User: How can a small helical binder cover a site that mixes exposed hydrophobic side chains with lysines and polar loops? The target is phosphopantothenoylcysteine decarboxylase, and the binder has 64 residues.

Target sequence: MVNILIGCTGSVATIKLPILVRTLTQKLSENSISVKIRIIVTEQAKHFFKETDISDDIDIFSDHDEWSTWKNRGDPVLHIELGKWADVFLIAPLDANSLGKISSGICDNLLTCTVRAWDMSKSLLFCPAMNTKMYIHPLTANQISTLISWGYREIPVTEKVLICGDAGAGAMAEVSTIVDTVESLILEKDIH

Starting binder: GGGDEEAERRAERRFKRLLRQLQRALAKVEESDGANAVELQLDFNTVEFKLTNAADIWLPLYYR

Here is the predicted structure of the unmutated complex.
């Protein structure tokens, strides 16, 4: 059993969350790897998917859940408990705003607090996703480099061909690429 | 400001319209049995690109 925590941020690519979850579960089961998935969404991410498109047995957490969970001294702190539970942390998509927060150490929501307290002996993978102008900005490369320098693993953006024949850089990696990378990491690290 | 409020409403309407278009495009890609898969994927990519640009404008205004 592998516990996978998925973080979703304010990128259009969050619309692919249901297929990411299904594909990840199916691919790992083909290698006899049982998975349990929990999801953290930022407030911005909520615009891009319907919770009804995610299997009922998968918990989805947002900032409200941290405040409602912690009511008394001694109650579990949600971002700490999620980090303890997770074997692997996958941030897909990682938008420009959240990349900036993480690289600077800002932890002002459930997702960024969970990242800030992440056990560095465990793997964190991140999938950048942003419009082309944001992606080519010099800050993006620097911030990605910072995360890589901490030992986090980048799954790089892809170019997508548009109906007019043009290509745009900055799209989140294909779901199949993300799933293959996570599977390879699990097998390499013998997390099973 | 009236002008600023109208610009925000226009950006919100554009964002919501593109989001509905993207949701429909994704459904078509997922339901495809391969006959139009390339064309449907190109259409999805195009709407995704447009929505990404619109979201980068609107989300900061909405959450400020």
């Amino acid at each position: 059993m592998v516990n996978i925590l998925i973080g979703c941020t304010g990128s259009v690519a969050t619309i692919k969350l249901p297929i990411l979850v299904r594909t990840l579960t199916q691919k790992l089961s083909e290698n006899s790897i049982s998975v349990k998935i929990r999801i953290i969404v930022t407030e911005q991410a909520k615009h891009f998917f319907k919770e009804t498109d995610i299997s009922d047995d998968i918990d989805i957490f947002s900032d409200h859940d941290e405040w409602s969970t912690w009511k008394n001294r001694g109650d579990p702190v949600l971002h700490i408990e999620l980090g303890k539970w997770a074997d692997v942390f996958l941030i897909a998509p990682l938008d420009a705003n959240s990349l900036g927060k993480i690289s600077s150490g800002i932890c002002d929501n459930l997702l960024t607090c969970t990242v800030r307290a992440w056990d560095m002996s465990k793997s964190l993978l991140f999938c950048p996703a942003m419009n082309t102008k944001m992606y080519i900005h010099p800050l993006t490369a620097n911030q990605i480099s910072t995360l890589i320098s901490w030992g986090y693993r980048e799954i790089p953006v892809t170019e997508k061909v548009l109906i007019c024949g043009d290509a745009g850089a900055g799209a989140m990696a294909e779901v199949s690429t993300i799933v293959d990378t996570v599977e390879s990491l699990i097998l390499e690290k013998d997390i099973h | 400001g009236g002008g600023d409020e109208e610009a925000e409403r226009r950006a919100e309407r554009r964002f919501k319209r593109l989001l509905r278009q993207l949701q429909r495009a994704l459904a078509k890609v997922e339901e495809s049995d391969g006959a139009n898969a390339v064309e449907l994927q190109l259409d999805f990519n195009t709407v995704e690109f447009k929505l990404t640009n619109a979201a980068d404008i609107w989300l900061p205004l909405y959450y400020r």

Advisor: It has to shield the oily surface while leaving polar groups with partners or water. The binder's first helix lies against target I15, H47 and F48, and its second runs from the target's K160 to I163 stretch, past V12 and N131, to H47. Every structure and outcome here is predicted rather than measured. Each variant is compared with the reference, the best design so far.

User: What happens with N45G, L51I and D56N together?

Advisor: In the second helix, binder N45 hydrogen-bonds to the backbone of target V161, L51 touches target V12, and D56 hydrogen-bonds to target N131. The variant underperforms in silico, so the start remains the reference. No reliable pose emerges. Glycine may cost both a hydrogen bond and helix stability, but the edits cannot be separated.

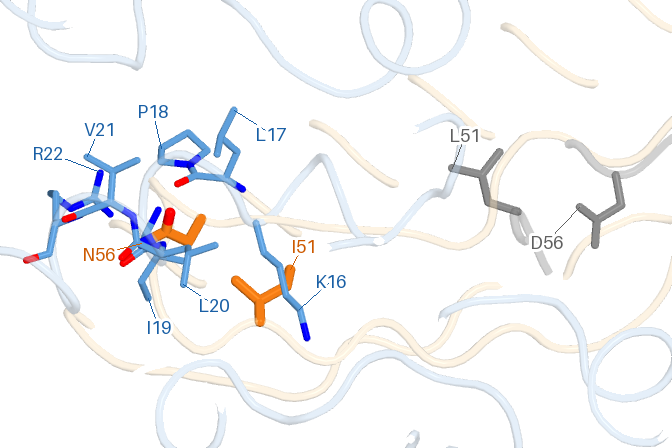
D56N and L51I are laid onto the reference pose, with old side chains gray, new ones orange and target residues K16 to R22 blue. Dashes in these pictures mark polar contacts in a single prediction; the description keeps to bonds found in a majority of the models.

User: And F49E?

Advisor: Binder F49, in the second helix, rests on target L162. The modelled interface improves greatly, and this becomes the reference. E49 still touches L162 and adds a salt bridge to target K160. A smaller side chain probably suits this lysine-bordered spot better than an aromatic ring, and the charge may help.

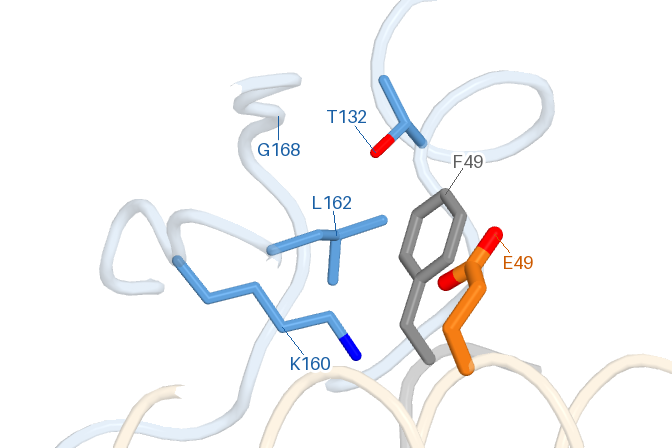
F49E is shown with target K160 and L162.

User: What does T52V do?

Advisor: Binder T52, midway along the second helix, only grazes target V12 and N131. The variant underperforms badly in silico and is dropped. Valine sits more closely against both, so packing does not explain the loss. The threonine hydroxyl may matter beside a polar loop.

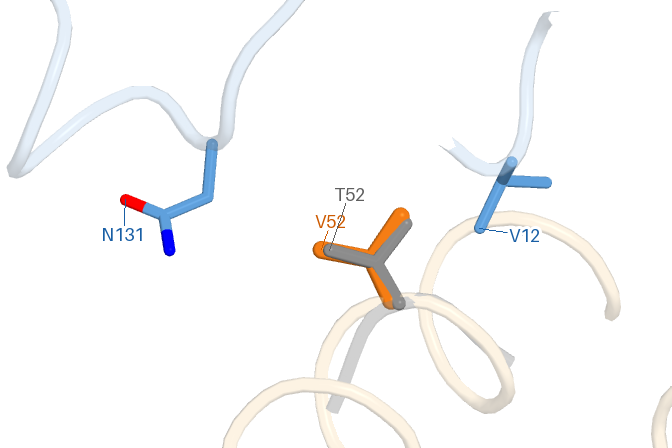
T52V appears beside target V12 and N131.

User: What about F15L, in the first helix?

Advisor: Binder F15 lies against target H47 and F48. With leucine, the modelled interface deteriorates sharply, so F15 stays. The binder cannot be placed with confidence, which suggests that these two target rings need a broad aromatic partner.

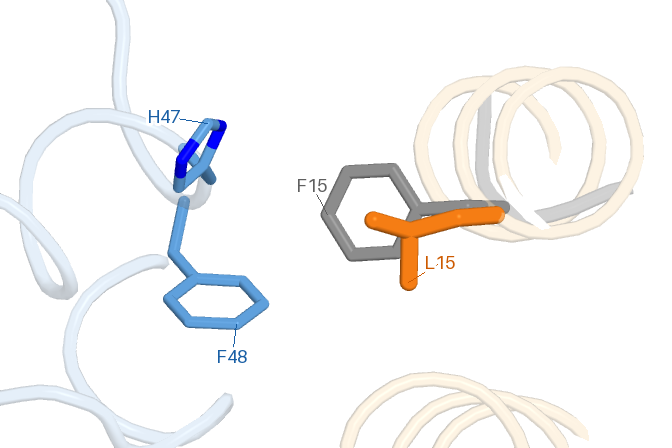
F15L is drawn with target H47 and F48.

User: How do D43N and A55K fare?

Advisor: Both are in the second helix, where binder D43 has no lasting target contact and A55 touches target F48. The pair outperforms the reference in silico, and both edits carry forward. N43 also stays off the target, while K55 reaches target V12 as well as F48. Lysine's long carbon chain plausibly covers more surface, though neither edit is isolated.

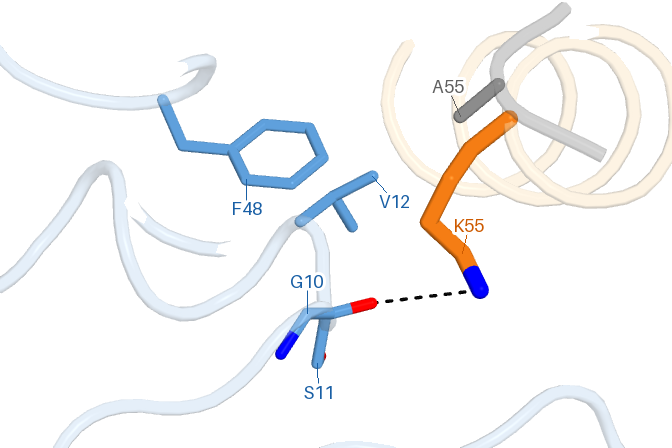
A55K is shown among target G10, S11, V12 and F48.

User: Does F44Y change anything?

Advisor: Binder F44, early in the second helix, leans on target K16. The modelled interface holds about level, and the reference stands. Tyrosine makes the same contact, with no evident partner for its hydroxyl.

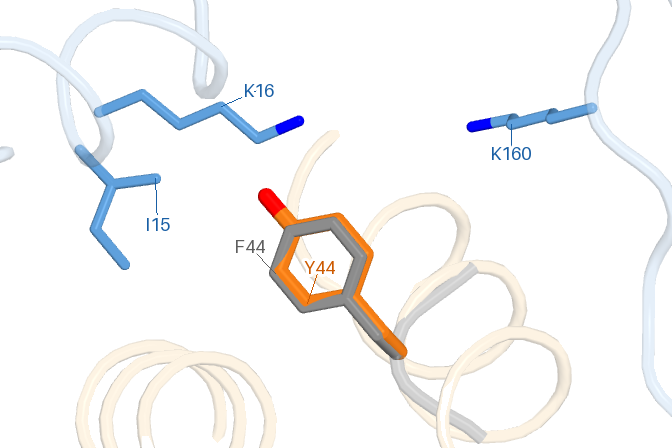
F44Y appears with target I15, K16 and K160.

User: And L51A with T52E?

Advisor: Binder L51 covers target V12, and T52 meets target N131 in this reference. The variant underperforms by a wide margin in silico and is discarded. With no trustworthy pose, the cause is uncertain: alanine may leave V12 uncovered, or glutamate may fit poorly where the small threonine sits.

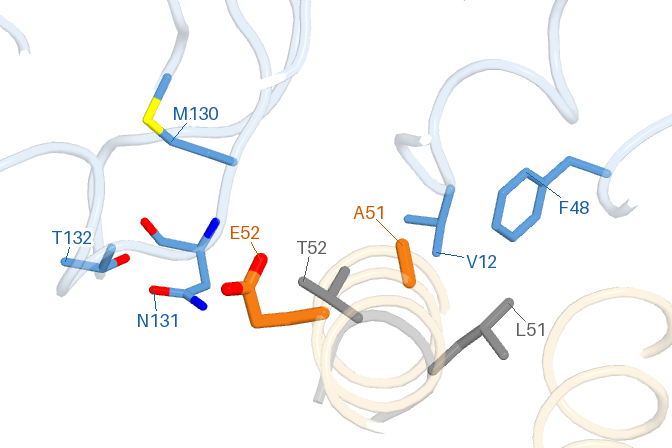
T52E and L51A are overlaid on the reference pose with target V12, F48 and N131.

User: What comes of Y62K?

Advisor: Binder Y62, near the end of the second helix, just brushes target H47. The result is essentially a tie in silico, so the edit is not adopted. Lysine lies against H47, suggesting that this position does not need a ring.

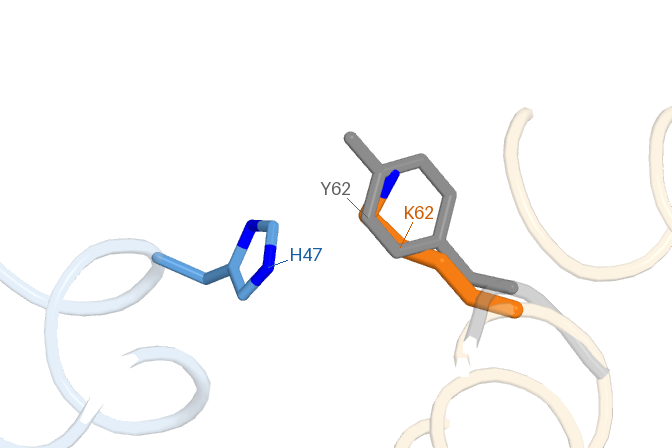
Y62K is drawn beside target H47.

User: How about L59F?

Advisor: Binder L59, in the second helix, nestles against target Q44, H47 and F48. The modelled interface improves, and F59 joins the reference. It touches the same three residues, while binder Y63 loses its hydrogen bond to the backbone of target E43. A flat ring probably fits the H47 and F48 patch better than a branched chain.

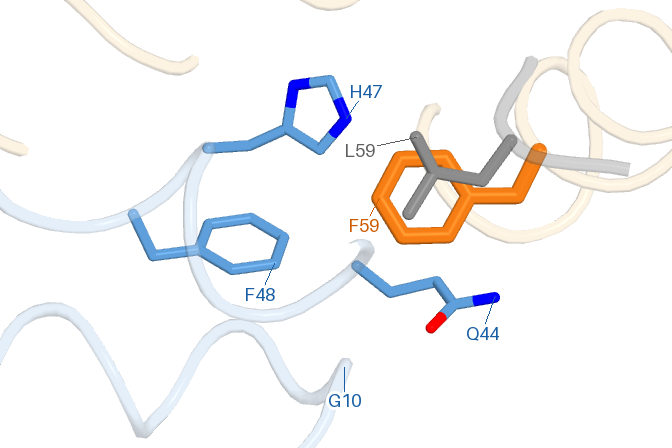
L59F is shown with target G10, Q44, H47 and F48.

User: What does K55L do?

Advisor: Binder K55 contacts target F48 in this reference. The modelled interface deteriorates severely, and lysine is retained. Leucine also touches F48, and binder D56 even gains a hydrogen bond to target N131, so the contacts do not account for the result. Lysine's reach or charged tip may be what counts.

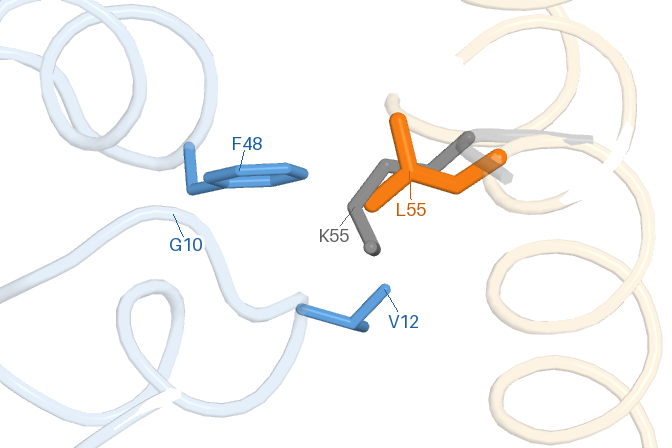
K55L appears with target G10, V12 and F48.

User: And F44W combined with Y63R?

Advisor: Binder F44 rests on target K16, while Y63, at the far end of the same helix, touches target Q44 and hydrogen-bonds to target H47. This variant heavily underperforms in silico and is set aside. W44 reaches target I15 as well as K16, but R63 makes no stable contact. Losing the tyrosine is a plausible cause, although tryptophan's bulk could contribute.

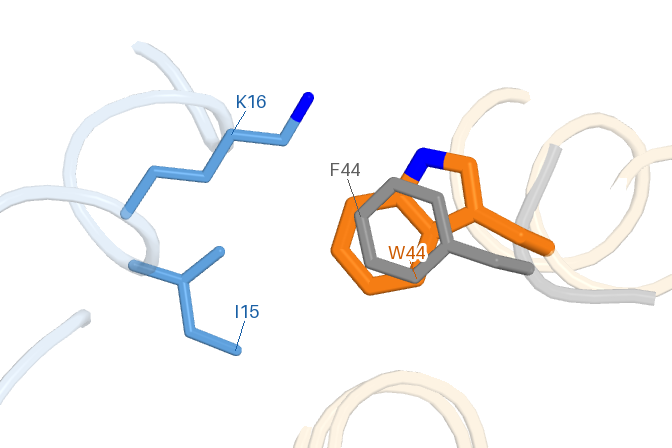
F44W is drawn with target I15 and K16.

User: What about L19Y, L22F and L42V?

Advisor: In the first helix, binder L19 skims target I15, H47 and F48, and L22 sits on I15. In the second, L42 meets target V161 and I163. The modelled interface deteriorates markedly, so none is kept. Y19 settles on target F48, F22 adds target V12 and V42 adds target L162, but binder F15 loses target H47 and binder E30 loses its salt bridge to target R22. The larger rings may displace the first helix, though no single edit can be blamed.

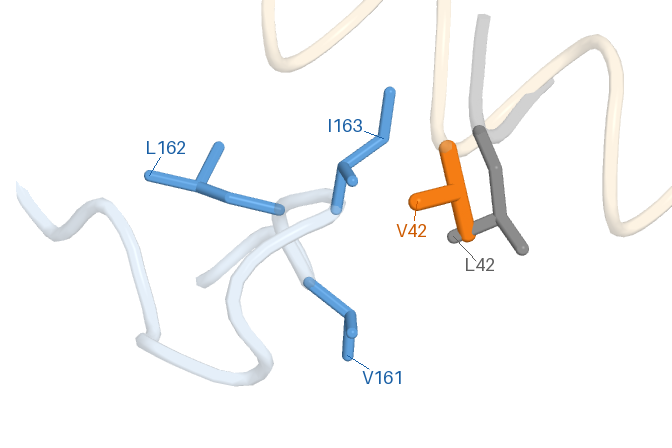
L42V is shown with target V161, L162 and I163.

User: How does Q41E do?

Advisor: Binder Q41, in the second helix, has only a glancing contact with target K160. Performance in silico is about unchanged, and the reference stays. E41 forms no lasting contact, so an opposite charge nearby is apparently not enough for a salt bridge.

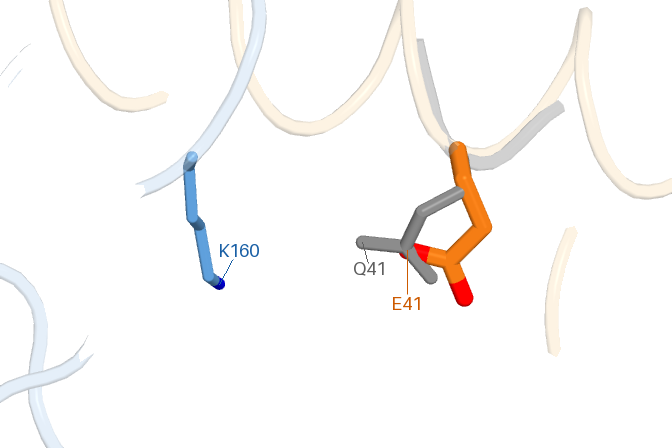
Q41E appears with target K160.

User: What if F44Y, E49A and Y62K come together?

Advisor: Binder F44 touches target K16, E49 now touches target L162 without a steady salt bridge, and Y62 is off the target. The combination outperforms the reference in silico and replaces it. Y44 and A49 preserve those contacts, K62 meets target H47, and binder L26 gains target K16. F44Y and Y62K are each neutral on an earlier reference, which hints at E49A or a joint effect. Position 49 evidently needs no charge, so the benefit of F49E may lie mostly in removing the ring.

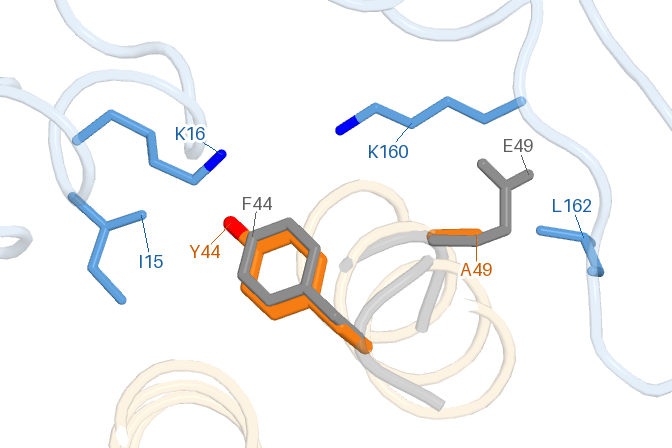
F44Y and E49A are drawn with target I15, K16, K160 and L162.

User: And L19N?

Advisor: Binder L19 lightly touches target H47 and F48. The modelled interface is much the same, so leucine remains. N19 hydrogen-bonds to the backbone of target H47, and binder Q23 to that of target F48. These bonds may only repay the cost of taking polar groups out of water.

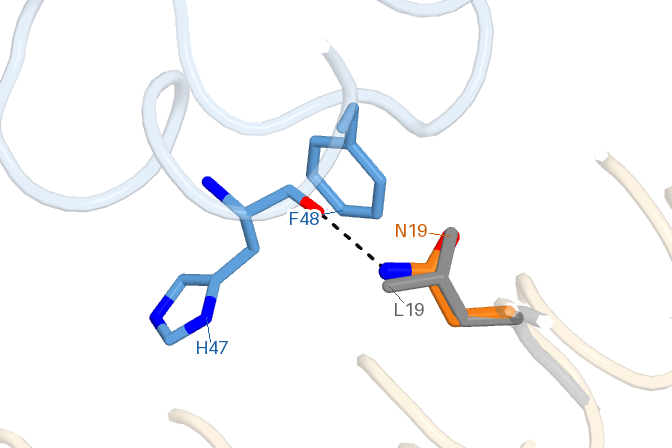
L19N is shown beside target H47 and F48.

User: Which design comes out best overall?

Advisor: The one carrying D43N, F44Y, F49A, A55K, L59F and Y62K relative to the start. It far outperforms the start in silico, with a confidently predicted interface.

Final binder: GGGDEEAERRAERRFKRLLRQLQRALAKVEESDGANAVELQLNYNTVEAKLTNAKDIWFPLKYR

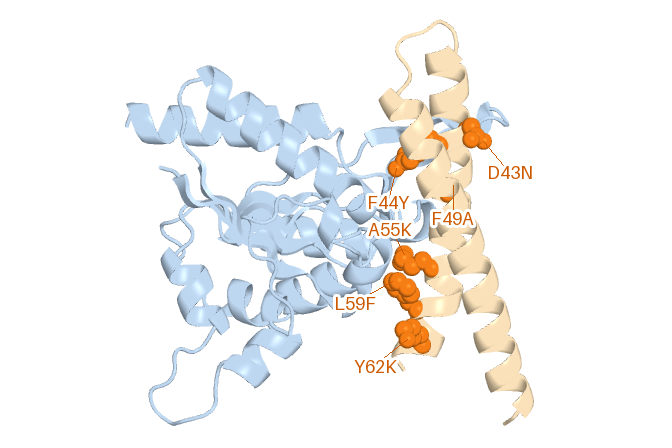
The final complex shows the target in pale blue and the binder in pale orange, with side chains that differ from the start as orange spheres.

User: So what does this target want from a binder?

Advisor: The predictions favor aromatic rings around target H47 and F48. Single edits support binder F15 and F59, and W58 and Y63 contact the same patch. They also favor a small polar threonine at binder position 52 beside target N131, lysine over leucine at 55, and alanine or glutamate over phenylalanine at 49.

The best model also keeps binder L22 and L26 on target I15, L51 on target V12, and L42 on target V161 and I163. Binder N45 and T46 hydrogen-bond to the target backbone, and E48 pairs with target K160, though none of these is tested alone. Binder positions 19, 41 and 62 tolerate the polar replacements tried, and 44 accepts phenylalanine or tyrosine.

The predictions argue against trading the ring at binder position 15 for leucine, putting branched hydrophobic side chains at 52 or 55, and assuming that extra contacts make a better interface.